The target is fucose mutarotase: MPLNGIPFIISPDLLHTLSSAGHGDEIVLADAHFPTSSVCRGGCKEIRADGCHNIPDLLDAILKLYPLDPYVPHPATVMRVVPNDPLLMSGQDPPIWQRYIEIIKKYYASDDVGHLDRFDFYDQARKSFAVVATGEVAQYGNIIIKKGIVKLES

The starting design is a 69-residue minibinder: SRRERIRRIRRKFERLARKLERSDNPEVREFARKILRQFREAERDGDIELMEHFYRDAKGQVKLEEENQ

Nothing here was measured: every structure and outcome is a computed prediction.

What does E65D, on the binder's third helix, do?

Result: It is expected to hurt. E65 hydrogen-bonds to the target's N84, and with aspartate the model cannot place the binder reliably. The shorter side chain may not reach in this setting.

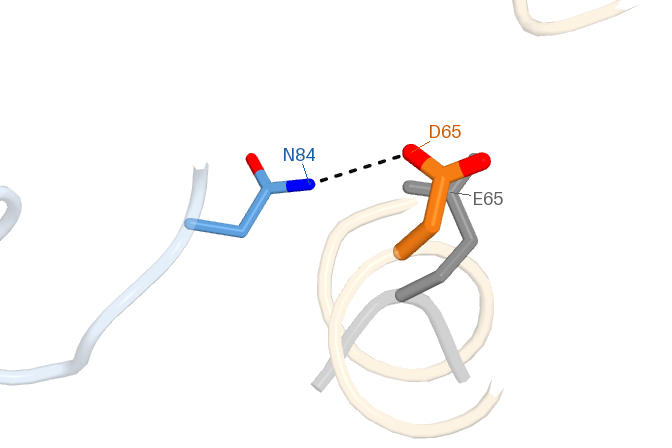
E65D beside target N84, with the old side chain gray, the new one orange and target residues blue. Only one of the repeated predictions is pictured each time, with dashes for its possible hydrogen bonds; the text goes by what most predictions agree on, which may be fewer bonds.

How does F54W/N68A, both on helix 3, fare?

Result: The pair is predicted to boost binding and becomes the incumbent. W54 lies against the target's F119 and Y122, as phenylalanine did, and A68 still touches target N84, though binder K34 and Q38 lose some contacts. A broader ring may cover the aromatic patch better, but neither change is tested alone.

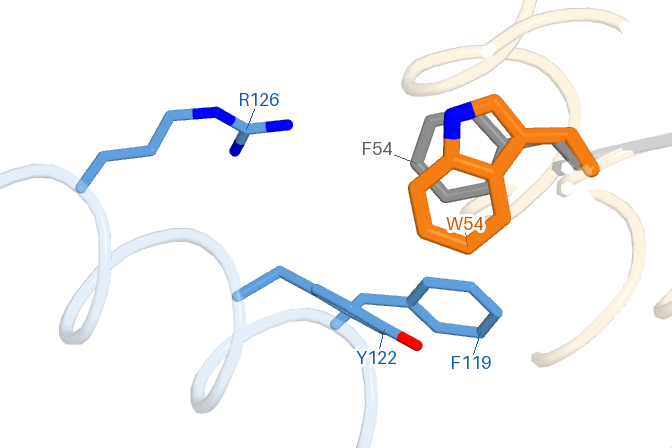
F54W with target F119, Y122 and R126.

What about F31H/Q38F, on helix 2?

Result: This is expected to be a weaker binder. In the incumbent, F31 rests on the target's V82 and F119, while Q38 touches F119 and hydrogen-bonds to D123 and R126. The variant has no dependable pose. Histidine may be too polar for its greasy surroundings, but either change could be responsible.

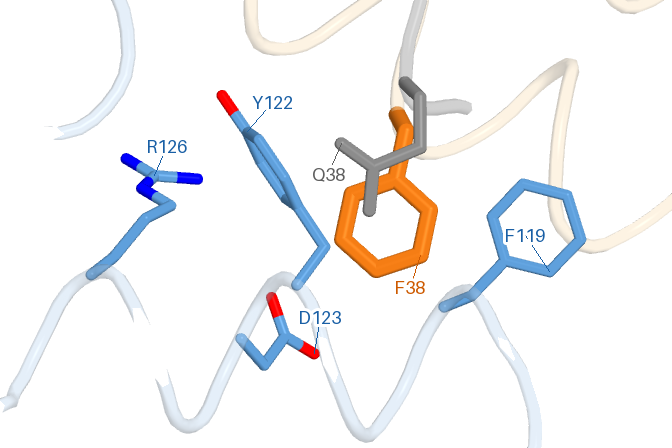
Q38F with target F119, Y122, D123 and R126.

Next, how does Q61N/E65K compare?

Result: Predicted binding diminishes sharply. Q61 and E65 hydrogen-bond to a target loop, at the P83 backbone and N84 respectively. Shortening one and reversing the other's charge may undo that attachment, though the new pose is too uncertain to tell.

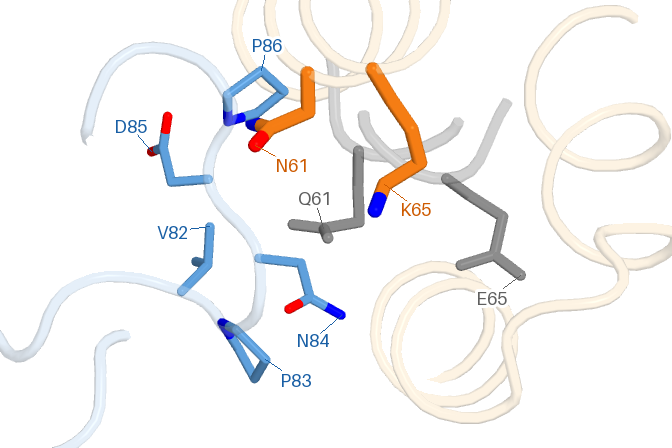
Q61N/E65K beside target residues V82 to P86.

What happens with D47V, in the loop before helix 3?

Result: The change is expected to hurt. D47 hydrogen-bonds to the target's S38 and forms a salt bridge with its R41. Valine can only lean on R41, and binder L50 also slips off target P35. This polar spot seems to favor a carboxylate.

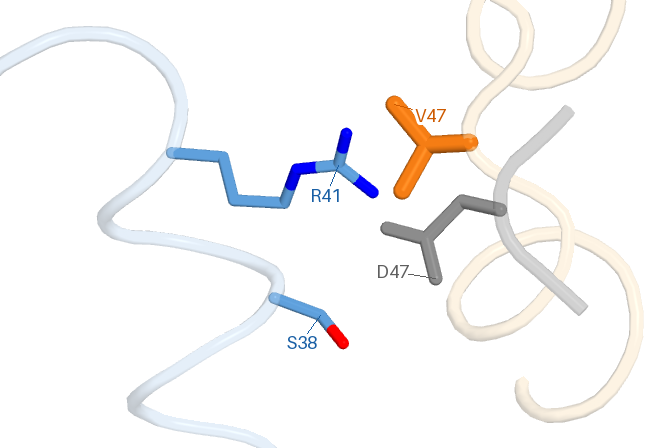
D47V with target S38 and R41.

And D57L, midway along helix 3?

Result: A weaker binder is expected. Leucine cannot replace the salt bridge from D57 to the target's R118, and the binder's placement becomes uncertain. Leaving that arginine without its partner is a plausible cause.

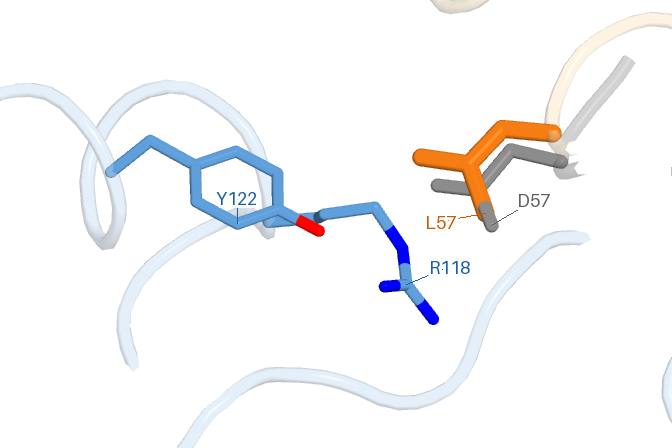
D57L with target R118 and Y122.

What does L50Y do near the start of that helix?

Result: It is predicted to boost binding greatly, and it joins the incumbent. Tyrosine keeps leucine's contacts with the target's P35 and S38 and extends to V39, probably filling the surface more fully. Binder E49 also gains a salt bridge to target R41, although Q38 loses its hydrogen bond to target R126.

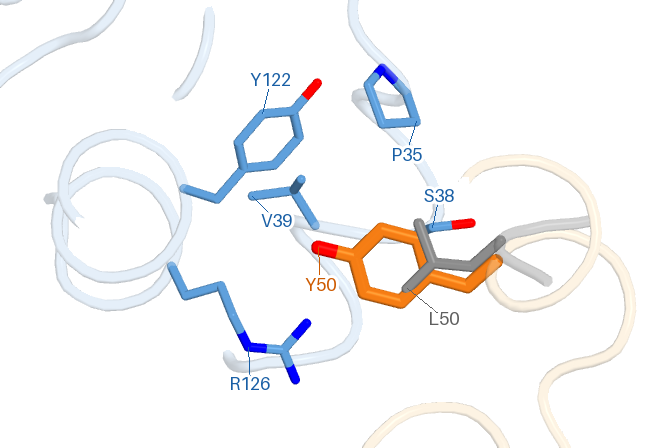
L50Y with target P35, S38, V39, Y122 and R126.

How does Q38F fare on its own?

Result: This is expected to be a stronger binder, and it is carried forward. Position 38 trades its hydrogen bond to the target's D123 for packing against both F119 and Y122. Aromatic contact apparently outweighs that loss and the loss of E49's salt bridge. This casts suspicion on F31H in the earlier pair, although the binder has since gained Y50 too.

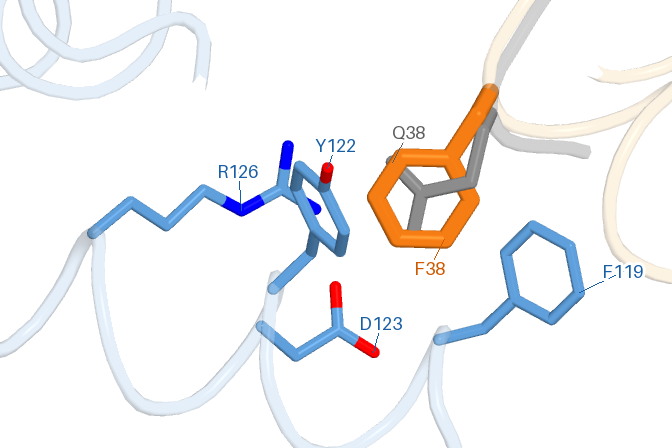
Q38F with target F119, Y122, D123 and R126.

What is the effect of Y50F?

Result: It is predicted to diminish binding greatly. Y50 sits against the target's P35 and S38, and removing only its hydroxyl leaves no reliable pose. The contacts do not explain this: no hydrogen bond from that hydroxyl to the target is seen, and leucine held this site earlier without one.

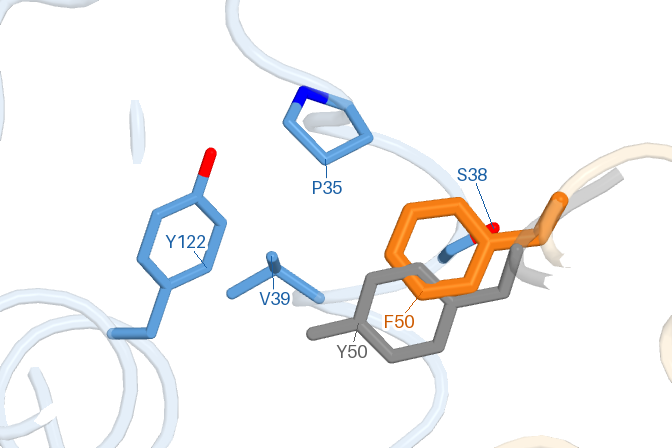
Y50F, with the variant laid onto the earlier design's pose, beside target P35, S38, V39 and Y122.

How does E65M compare with the incumbent?

Result: It is expected to hurt. Methionine only grazes the target's N84, where glutamate made a hydrogen bond. Binder V28 and Q61 also lose their packing on target P83 and V82 respectively, suggesting a looser hold on the whole loop.

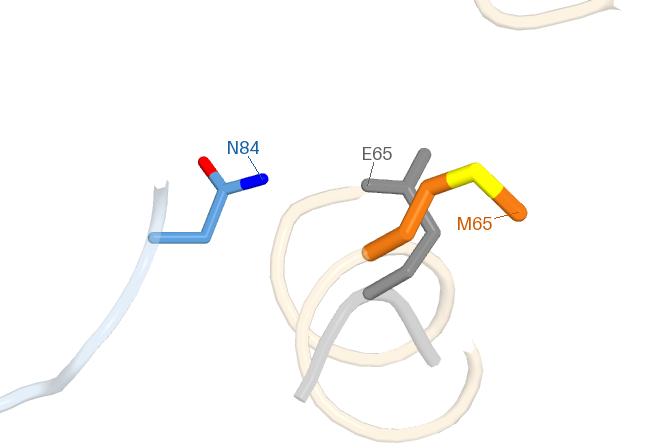
E65M beside target N84.

What follows from Q61G/A68Y?

Result: A much weaker binder is expected. Q61 had touched the target's V82 and bonded to the P83 backbone, while A68 met N84. Neither replacement keeps a lasting contact, and binder E27, V28 and E65 let go of the loop too. Glycine removes a side chain and can destabilize a helix, but the bulky tyrosine may share the blame.

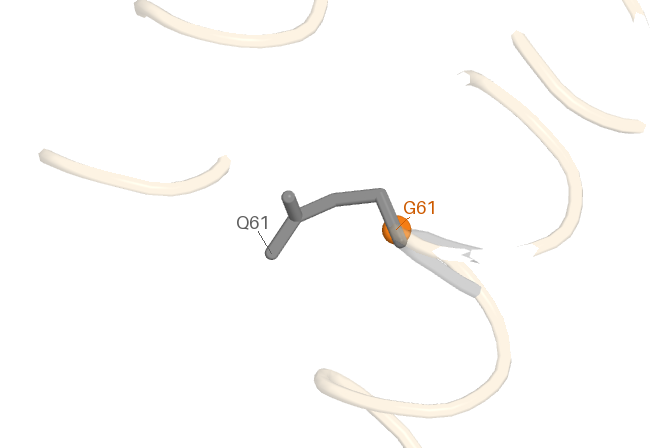
Q61G, with the old binder laid onto the new pose and no target residue close enough to draw.

And L64V/E65Q?

Result: Together they are expected to hurt badly. L64 lies against the target's N84 and D85, beside E65's hydrogen bond, and the variant cannot be placed with confidence. Valine is shorter and less suited to helices, and glutamine drops the charge; their effects cannot be separated.

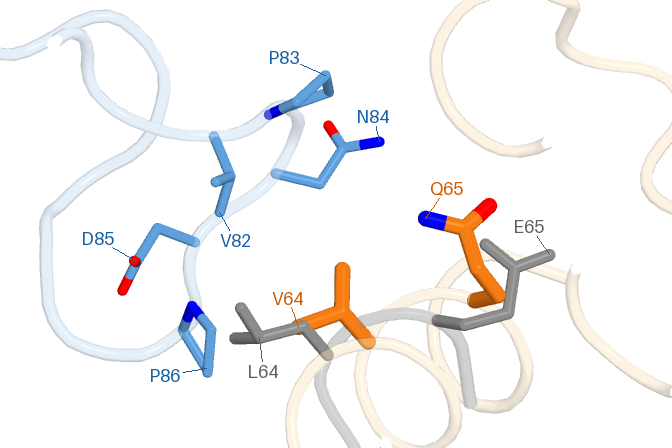
L64V/E65Q beside target residues V82 to P86.

What does G60Q/E65D do?

Result: The combination is predicted to boost binding and becomes the incumbent. D65 keeps the hydrogen bond to the target's N84, and binder N25 adds its own, while V28 leaves target P83. Position 60 has no persistent target contact before or after, so glutamine may act by steadying the helix. E65D alone was unfavorable in the starting design, so its effect may depend on context; neither change can be credited separately.

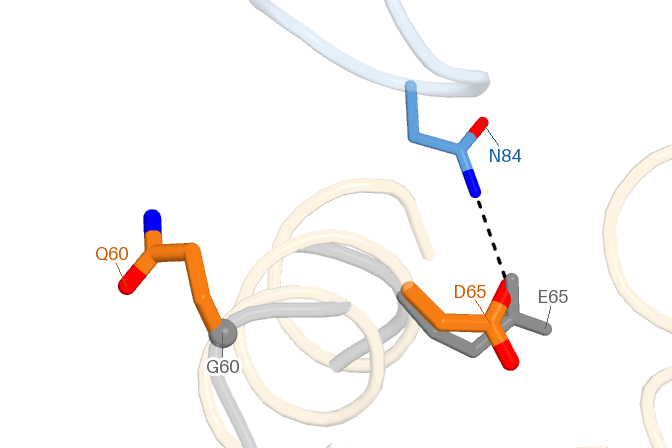
G60Q/E65D with target N84.

How does Q61F fare?

Result: Binding is predicted to diminish. Phenylalanine still touches the target's V82 and reaches F119, but cannot make glutamine's hydrogen bond to the P83 backbone. That bond seems to be worth more than the added packing.

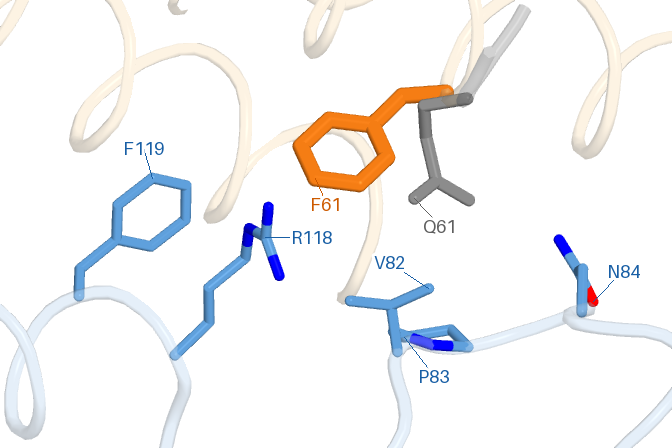
Q61F with target V82, P83, N84, R118 and F119.

What about K12E, on helix 1?

Result: Predicted binding is essentially unchanged, and the incumbent stays. Neither lysine nor glutamate makes sustained contact with the target, which probably explains why reversing the charge matters so little.

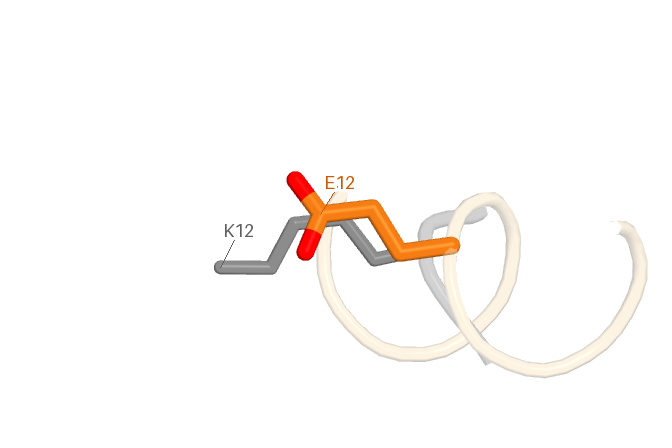
K12E, with no target residue close enough to draw.

What is the effect of L64N?

Result: It is expected to make little difference and is not kept. Asparagine still touches the target's N84 but not D85. Binder N25 and Q61 lose contacts with the same loop, while D47 gains packing on target R41. Position 64 apparently need not be hydrophobic.

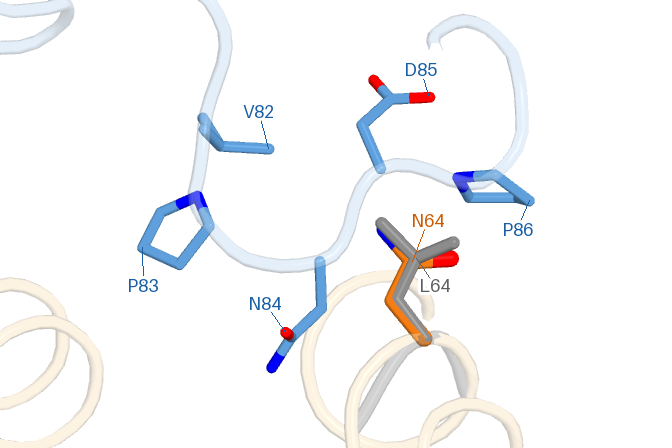
L64N beside target residues V82 to P86.

The best design carries Q38F/L50Y/F54W/G60Q/E65D/N68A and is expected to be a much stronger binder than the start: SRRERIRRIRRKFERLARKLERSDNPEVREFARKILRFFREAERDGDIEYMEHWYRDAKQQVKLDEEAQ

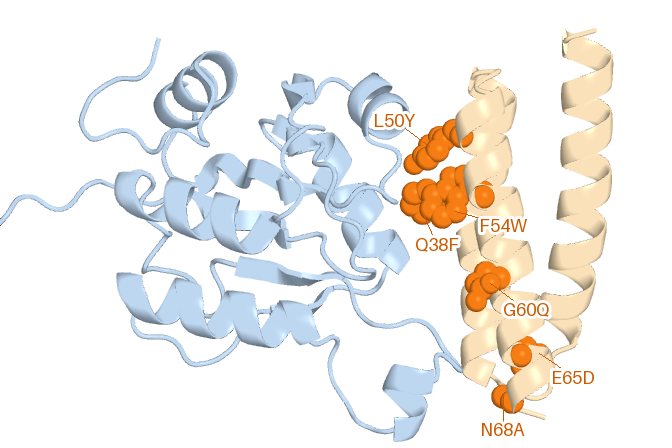
The final complex, with the target pale blue, the binder pale orange and side chains that differ from the start as orange spheres.

The predictions favor a hydrophobic, largely aromatic center. Binder F31, I35, F38 and W54 gather around the target's F119, with F38 and W54 also covering Y122. Nearby, binder position 50 favors tyrosine over both leucine and phenylalanine against target P35, S38 and V39.

Around that center, the favored side chains are polar. Aspartates at binder positions 47 and 57 pair with the target's R41 and R118. Along the target's V82–D85 loop, the model prefers glutamine at binder 61 for the P83 backbone and an acidic residue at 65 for N84, with aspartate favored only in a later design alongside Q60. Binder positions 12 and 64 tolerate K12E and L64N.

The predictions argue against removing Y50's hydroxyl or putting hydrophobic residues at 47, 57, 61 or 65. Of the single changes tried, trading a polar contact for packing is predicted to help only at position 38, against the target's aromatic patch.